Changing a minibinder against a WxcM-like protein

The target is the WxcM-like domain-containing protein from Desulfovibrio sp. X2.

Target sequence: MHPKLTIVNLPVTGEFRPTKRAADDRGELHLIEDGASFGHLACFTLRPGPGRFRGGHSHRVRSEHLYVVSGSFEIECADLDTGERFALRLAPGDKAVIRPGLAHRLRALGEAGAGEATAVEYYEGAYDRDDDIPYAFDG

Starting binder: MRSVPFASAADAQRVYYAMIDRYVAGESSLAGVREQVGEKDDEYRVALLPFSPDTSDEEIERAARELLEVAREEGVTVLEV

Folding the sequences together gives this model.
């Protein structure tokens, strides 16, 4: 795994755990964070199809936290310090930390005719509106 | 983890996106494993990353067989061992 990207897939389990996923006849419960403080929390959807992306930036100081609720994404990454380029699939239950200096862009995969993919994003620490640095993945 | 090298970024990407297409179509056998394409220092690879420590060796080997099958179908040469 890349040093600026950590991914843990939350287990689906009946065991008592502070972070996990659970499912029963009522639906799903996603225990994403326990005991942590964070400044910004957002939920977003993304439709599959050409030209539909979220991100396209790196962060100067803050780490971005990303959790895949449903559907699947591809995340494209470029390490601004080393020049390494990579992409990988994100799946439901993936809890990712994107550290400073890793440019990233997301698209939804639309597997098996699925509609929108859904994710939660959040940041730790104080908000800094100048923290986003645009990155052109296509150019 | 398994990581397979290719001669160029285009070759690695062709195999990776063909595997993604199988996944989107519901035709992939990548249970317990995700695919990653990457380039660094003129090395171009597709890697198979287990979702958890509990992913079995059999799941990883099955994913490796799918990767090699896709490379063959796309006419892409995998660099040696």
């Amino acid at each position: 795994m890349h040093p600026k990207l950590t991914i843990v897939n939350l287990p689906v389990t009946g065991e008592f755990r502070p972070t996990k996923r659970a499912a029963d006849d009522r639906g799903e419960l996603h225990l994403i964070e326990d005991g942590a403080s964070f400044g910004h929390l957002a939920c977003f959807t993304l439709r599959p199809g050409p030209g539909r992306f979220r991100g396209g930036h790196s962060h100067r100081v803050r780490s971005e936290h990303l959790y895949v609720v449903s559907g699947s994404f591809e995340i494209e990454c470029a390490d601004l310090d080393t020049g390494e380029r990579f992409a990988l699939r994100l799946a439901p239950g993936d809890k990712a930390v994107i550290r400073p200096g890793l440019a990233h862009r997301l698209r939804a995969l639309g597997e098996a005719g699925a509609g929108e993919a859904t994710a939660v994003e959040y940041y730790e620490g104080a908000y800094d509106r100048d923290d986003d640095i645009p990155y052109a993945f296509d150019g | 983890m398994r990581s397979v090298p290719f001669a160029s970024a285009a070759d690695a990407q062709r195999v990776y996106y063909a595997m993604i297409d199988r996944y989107v179509a519901g035709e992939s056998s990548l249970a317990g494993v995700r695919e990653q394409v990457g380039e660094k220092d003129d090395e171009y690879r597709v890697a198979l990353l287990p979702f958890s420590p509990d992913t079995s060796d059999e799941e990883i080997e099955r994913a490796a067989r799918e990767l090699l099958e896709v490379a063959r179908e796309e006419g892409v040469t995998v660099l040696e061992v």

Every structure and every shift in binding described here is computed, not measured.

Round 1. Problem: The starting binder is our reference, the best design so far. Its Glu35, in strand 2, pairs backbones with target Arg89, lies against it and forms a salt bridge to it. With Glu35Val, is binding tightened or loosened? Solution: Greatly loosened, the prediction says. Valine only grazes target Leu88 and Arg89, and binder Val33 loses its hydrogen bond to Arg89. The arginine probably needs a negative partner here.

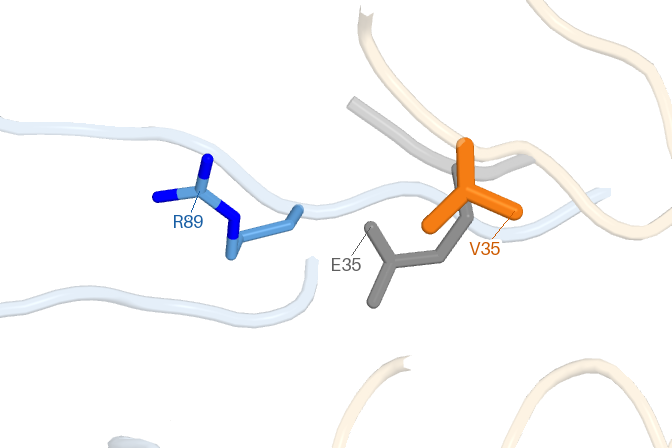
Glu35Val beside target Arg89, with the old side chain gray, the new one orange and target residues blue. Throughout, dashed lines are the polar contacts of just the one model drawn; the text counts only contacts that most of the models share.

Round 2. Problem: Binder Tyr23, in helix 1, hydrogen-bonds to target Ser72 and rests against Ser72, Arg89, Leu109 and Glu111. Say we engineer in Tyr23Glu. Gain, loss, or no real change? Solution: A predicted loss. Glutamate makes a salt bridge to target Arg89 but gives up the ring's other contacts. A charge pair apparently cannot replace that broad aromatic surface.

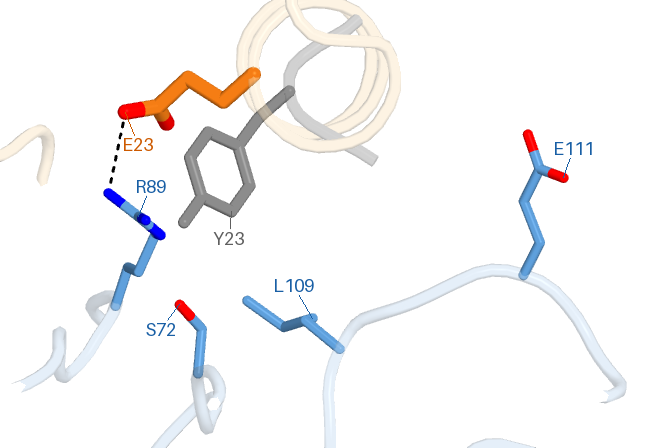
Tyr23Glu with target Ser72, Arg89, Leu109 and Glu111.

Round 3. Problem: Binder Glu39, in strand 2, pairs backbones with target Arg85 and packs against it. Does Glu39Asp undermine what the reference does well? Solution: Yes, badly, in the model. The backbone bond survives, but the packing goes, and binder Tyr17 lets go of target Glu74. Aspartate has the same charge, so its shorter reach or poorer fit to a strand may be responsible.

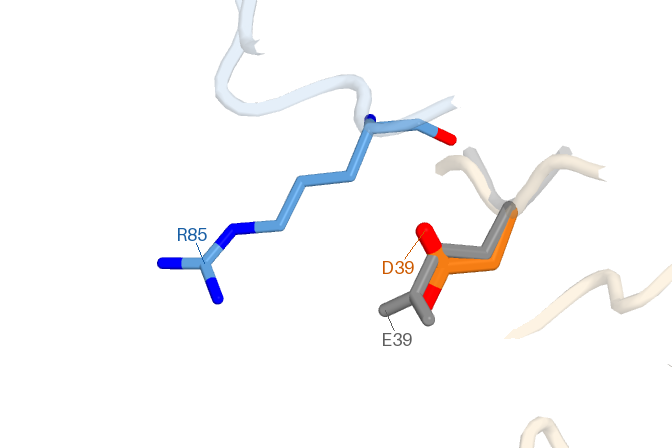
Glu39Asp beside target Arg85.

Round 4. Problem: Binder Val4, in strand 1, has no lasting contact with the target. How would binding shift with Val4Phe? Solution: It would probably strengthen. Phenylalanine also stays off the target, and binder Lys40 even loses its salt bridge to target Glu84, so the contacts do not explain the gain. An effect on the binder's own fold is possible. This design becomes the reference.

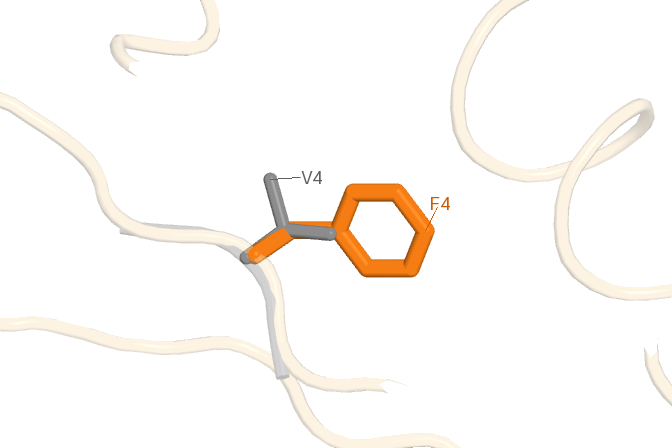
Val4Phe, with no target residue near enough to draw.

Round 5. Problem: Binder Ile20, in helix 1, leans on target Arg89, while binder Val37, in strand 2, pairs backbones with target Ala87 and packs against it. Is binding impaired by Ile20Trp + Val37Ile? Solution: Yes, severely, by prediction. Both retain their contacts, and tryptophan adds target Leu109, but binder Tyr16 loses packing on target Glu74 and Ala87. Extra bulk may displace the helix, though we cannot say which change is responsible.

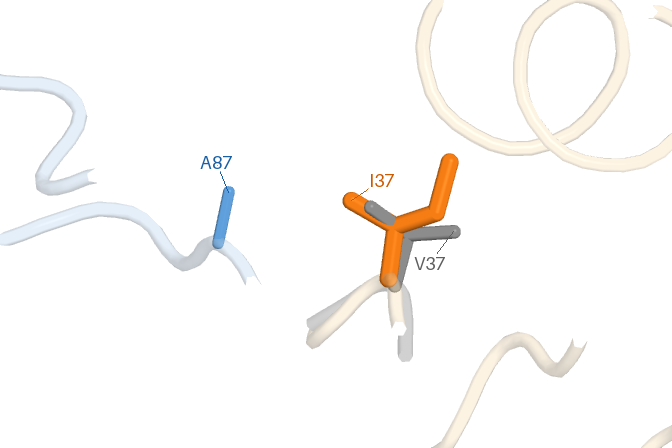
Val37Ile beside target Ala87.

Round 6. Problem: Binder Tyr16, in helix 1, hydrogen-bonds to target Glu74 and sits against Glu74 and Ala87. With Tyr16Leu, is binding tightened or loosened? Solution: Much loosened, by the look of the model, which no longer places the binder with confidence. Leucine is hydrophobic but has neither the ring nor the hydroxyl, and that combination probably anchors the helix.

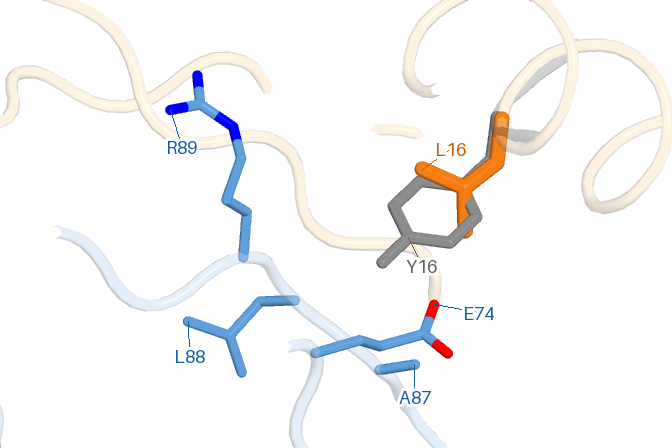
Tyr16Leu overlaid on the reference pose, with target Glu74, Ala87, Leu88 and Arg89.

Round 7. Problem: Binder Tyr16 holds target Glu74 and Ala87. Binder Arg34, in strand 2, hydrogen-bonds to the backbone of target Arg89 and forms a salt bridge with Asp94. Say we introduce Tyr16Ile + Arg34Ala. Gain, loss, or no real change? Solution: A large predicted loss, with no trustworthy binding position. Neither new side chain can make the old polar bonds. After round 6, removing the tyrosine may be explanation enough.

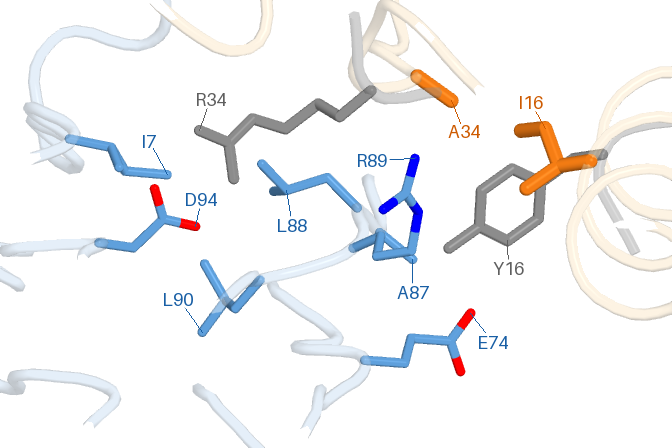
Tyr16Ile + Arg34Ala overlaid on the reference pose, with target residues including Glu74, Ala87, Arg89 and Asp94.

Round 8. Problem: Take binder Arg34 alone, with its bonds to target Asp94 and the Arg89 backbone. Does Arg34Gln undermine the reference? Solution: Yes, and the computed drop is steep. Glutamine keeps the hydrogen bond but loses the salt bridge, and helix 1 sheds some packing. The positive charge facing target Asp94 seems to be what matters.

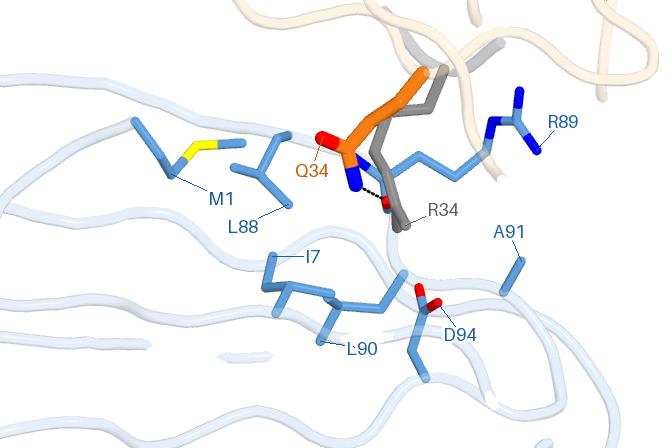
Arg34Gln with target residues including Ile7, Leu88, Arg89 and Asp94.

Round 9. Problem: Binder Gln36, in strand 2, lies on target Phe86 and Leu88. Binder Phe51, in a loop, lies on target Asn9 and Ala91. How would binding shift with Gln36Val + Phe51Val? Solution: It is expected to strengthen. Val36 keeps the same hydrophobic neighbours, while Val51 meets target Ile7 and pairs backbones with Asn9. Binder Tyr16 and Leu30 gain hydrogen bonds to target Leu88 and Arg89, respectively. Valine plausibly suits the strand at 36 and lets the loop approach at 51, but the credit cannot be divided. Both changes join Phe4 in the new reference.

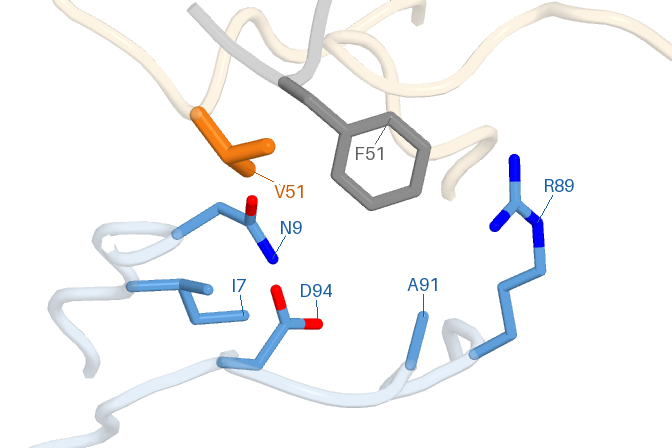
Phe51Val with target Ile7, Asn9, Arg89, Ala91 and Asp94.

Round 10. Problem: The backbone of binder Leu30, in a loop, hydrogen-bonds to target Arg89, and binder Val37 pairs with and packs against target Ala87. Is binding impaired by Leu30Pro + Val37Ala? Solution: Yes, heavily, in the prediction. The binder moves, and neither new residue keeps a steady hold on the target. Proline may distort the loop, and alanine offers less packing surface, so either could contribute.

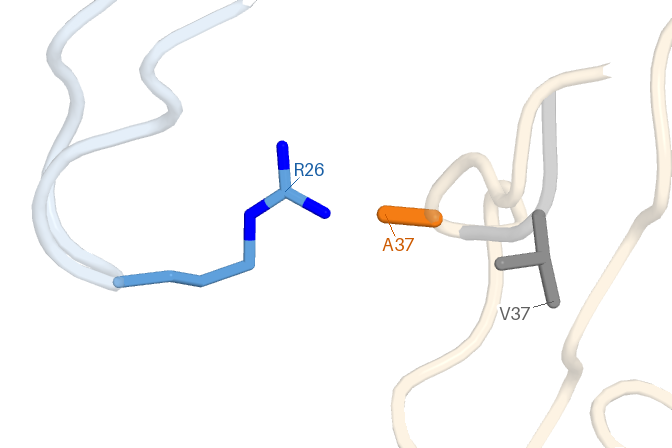
Val37Ala with the old binder overlaid on the new pose, and target Arg26.

Round 11. Problem: In the current reference, binder Glu35 still packs against target Arg89 and forms its salt bridge. With Glu35Val in this setting, is binding tightened or loosened? Solution: Loosened, the model says, though less than in round 1. Valine merely brushes target Ala87, Leu88 and Arg89. A loss in both backgrounds supports the idea that the salt bridge matters.

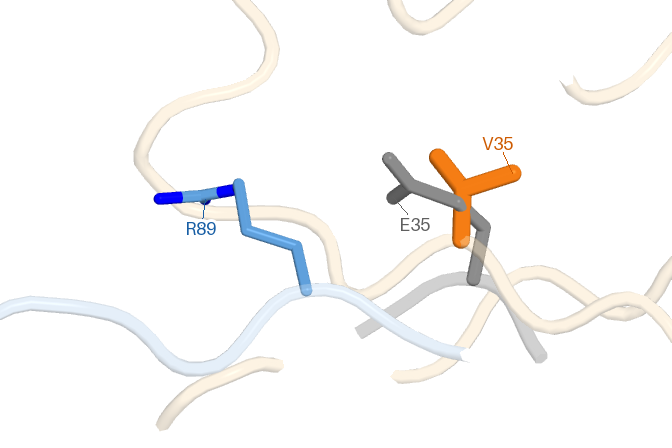
Glu35Val next to target Arg89.

Round 12. Problem: Binder Val37 sits on target Ala87, and the next residue, Gly38, hardly reaches target Arg85 and Phe86. Say we build in Val37Ala + Gly38Arg. Gain, loss, or no real change? Solution: A computed loss. Arg38 forms a salt bridge with target Glu84, hydrogen-bonds to the Met1 backbone and rests on Phe86. Ala37 keeps its backbone pairing but loses its packing, which may outweigh these additions.

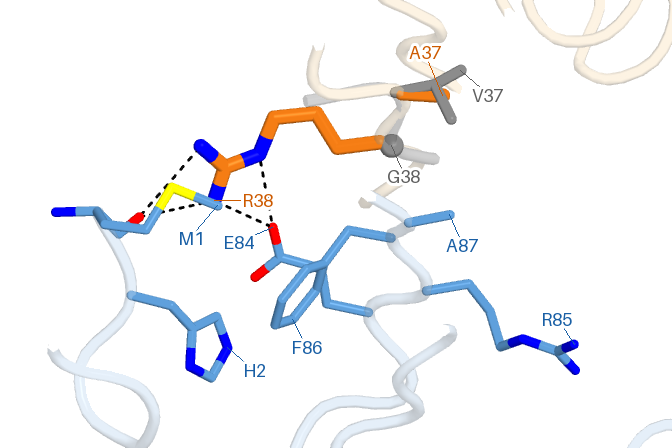
Val37Ala + Gly38Arg with target residues including Met1, Glu84, Phe86 and Ala87.

Round 13. Problem: Binder Val24, in helix 1, touches target Gly110, while binder Gly38 skims target Arg85 and Phe86. Does Val24Glu + Gly38Arg undermine the reference? Solution: Yes, it is predicted to. Glu24 gains a salt bridge to target Arg107, packing on Leu109 and a hydrogen bond to the Gly110 backbone. Arg38 lies on target Phe86. Yet binder Ile20 and Arg34 lose their packing on target Arg89, so the new contacts may come at the expense of the central ones.

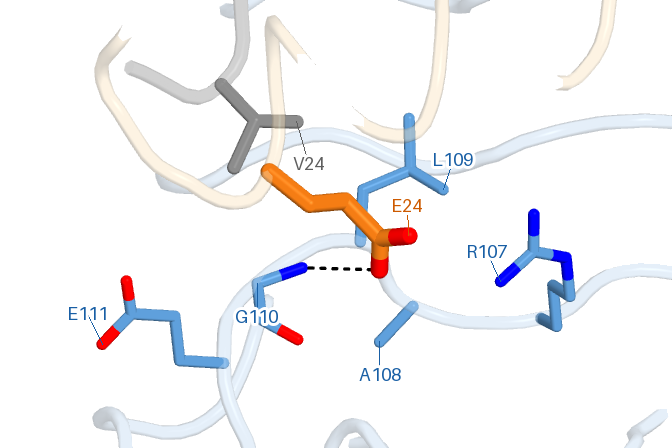
Val24Glu with target Arg107, Ala108, Leu109, Gly110 and Glu111.

Round 14. Problem: Binder Leu30 offers its backbone to target Arg89, and binder Gly38 makes only glancing contact with target Arg85 and Phe86. How would binding shift with Leu30Pro + Gly38Arg? Solution: It would likely weaken. Arg38 reaches target Glu84 and Phe86, but Pro30 loses the hydrogen bond to Arg89. Proline's rigidity may be the cause, although neither change is tested alone.

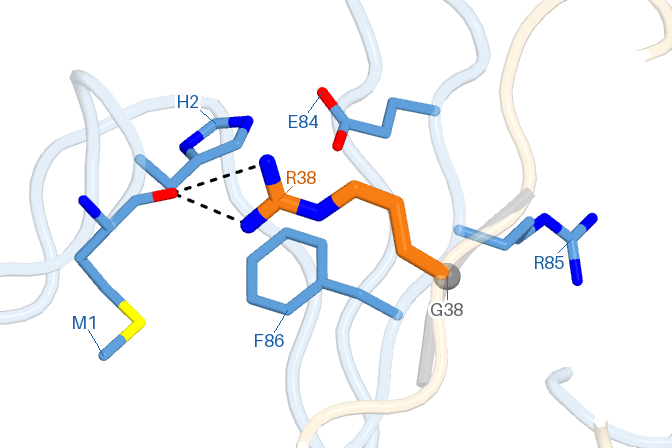
Gly38Arg with target Met1, His2, Glu84, Arg85 and Phe86.

Round 15. Problem: Binder Val24 contacts target Gly110, and binder Val37 contacts target Ala87. Is binding impaired by Val24Glu + Val37Ala? Solution: Yes, sharply, as modelled. Glu24 lies against target Leu109 and Gly110 and bonds to the Gly110 backbone, this time without the Arg107 salt bridge. Ala37 retains only its backbone pairing. That lost packing, shared with rounds 10 and 12, is a likely contributor.

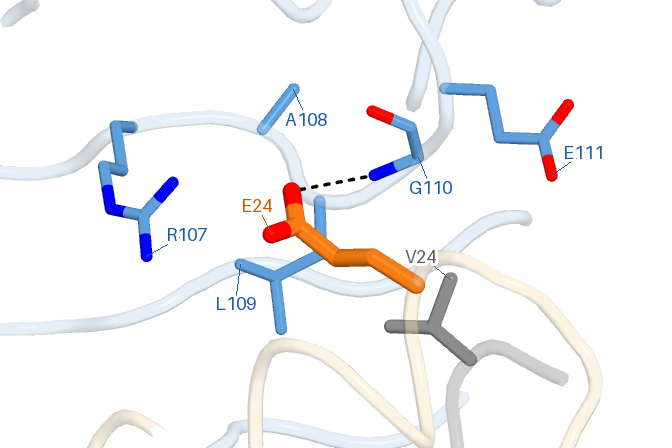
Val24Glu beside the target stretch from Arg107 to Glu111.

Round 16. Problem: Binder Tyr16 hydrogen-bonds to target Glu74 and the Leu88 backbone, and packs against both and Ala87. Binder Ile20 covers target Arg89 and Leu109. With Tyr16Val + Ile20Thr, is binding tightened or loosened? Solution: Drastically loosened in the prediction, which finds no reliable placement. Both side chains shrink, probably stripping the helix of its grip. Every variant lacking Tyr16 behaves this way, so the threonine's share is unknown.

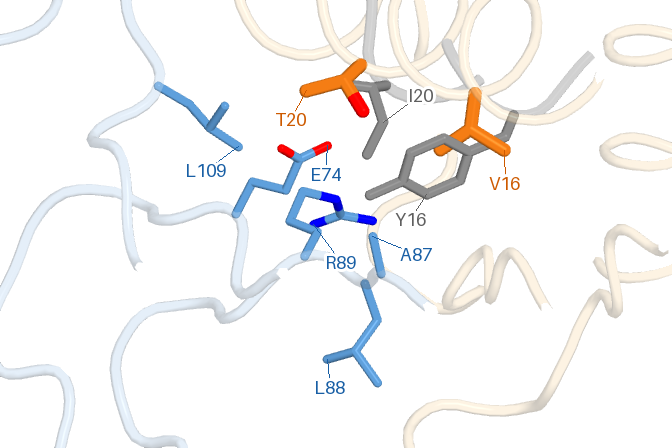
Tyr16Val + Ile20Thr with target Glu74, Ala87, Leu88, Arg89 and Leu109.

Round 17. Problem: Binder Val37 meets target Ala87 through both backbone and side chain. Say we make Val37Ala alone. Gain, loss, or no real change? Solution: A large predicted loss. The backbone bond remains, but the packing disappears. Valine's branched side chain probably fills the space over target Ala87 and steadies the strand. This change alone could account for rounds 10 and 15, and the milder loss in round 12 suggests that binder Arg38 partly compensates.

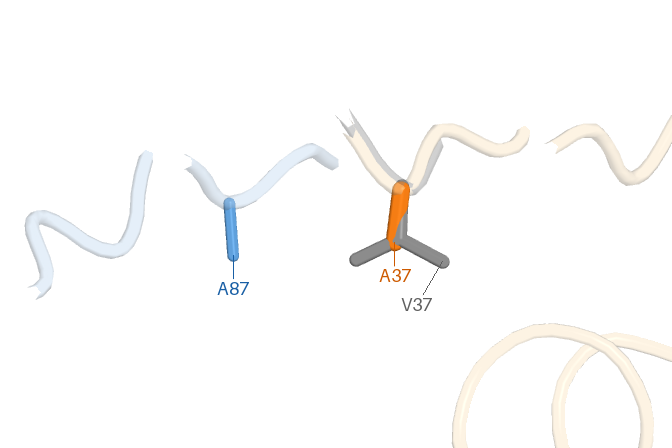
Val37Ala beside target Ala87.

Round 18. Problem: Binder Tyr23 hydrogen-bonds to target Ser72 and rests on Ser72 and Arg89. Binder Val51 touches target Ile7 and pairs backbones with Asn9. Does Tyr23Arg + Val51Asp undermine the reference? Solution: Yes, according to the model. Arg23 abandons target Ser72 and puts a positive charge beside Arg89, while Asp51 scarcely reaches Asn9. Repulsion and lost packing are both plausible causes, and we cannot separate them.

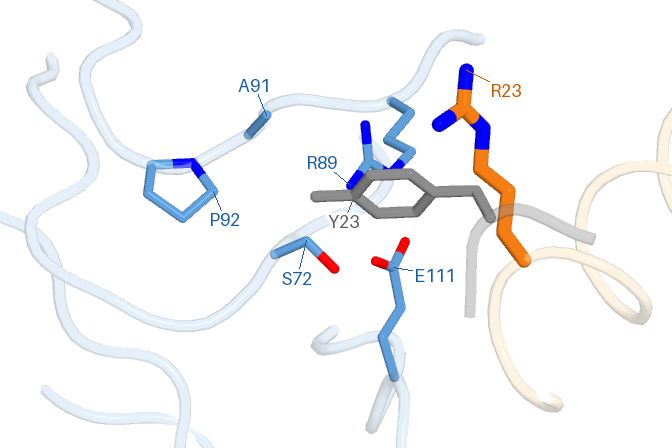
Tyr23Arg with target Ser72, Arg89, Ala91, Pro92 and Glu111.

Round 19. Problem: Binder Glu35 forms a salt bridge with target Arg89, and binder Glu39 pairs backbones with target Arg85. How would binding shift with Glu35Arg + Glu39Asp? Solution: It would likely weaken a great deal, and the binder's position becomes uncertain. Arg35 would presumably repel the arginine that glutamate attracts. However, Glu39Asp alone is costly in round 3, so the charge reversal need not be the whole cause.

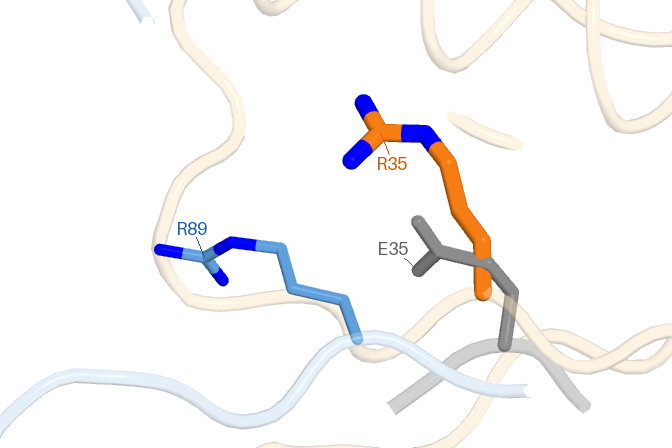
Glu35Arg beside target Arg89.

The best design overall is the reference from round 9, carrying Val4Phe + Gln36Val + Phe51Val. It is predicted to bind far better than the start, with a confidently modelled interface.

Final binder: MRSFPFASAADAQRVYYAMIDRYVAGESSLAGVREVVGEKDDEYRVALLPVSPDTSDEEIERAARELLEVAREEGVTVLEV

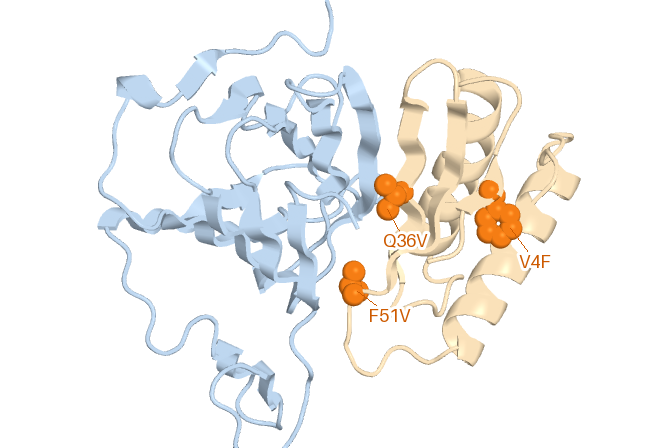
The final complex, with the target pale blue, the binder pale orange and the side chains that differ from the start as orange spheres.

What does this target want? The predictions favor a binder strand laid along target Arg85 to Arg89, with side chains that match their neighbours. On the binder, that means arginine at 34 for target Asp94, glutamate at 35 for target Arg89, valine at 37 over target Ala87, and glutamate rather than aspartate at 39. Valines at 36 and 51 are favored as a pair, facing target Phe86 and Leu88 and target Ile7, respectively. Phenylalanine at binder position 4 is favored too, for reasons the contacts leave open.

On the binder's helix, the predictions favor tyrosine at 16 to hold target Glu74 and tyrosine at 23 to reach target Ser72. Binder Tyr17 also bonds to target Glu74, and binder Ile20 covers target Arg89 and Leu109, though neither is changed in isolation.

The predictions argue against aliphatic replacements for binder Tyr16, a charge at 23, removing the charges at 34 or 35, and shrinking Val37. Tryptophan or threonine at 20, glutamate at 24, proline at 30, isoleucine at 37, arginine at 38 and aspartate at 51 appear only in combinations that lose ground, so their individual effects remain uncertain. New salt bridges do not by themselves improve predicted binding here, and keeping the fit around target Glu74, Ala87 and Arg89 appears to matter more.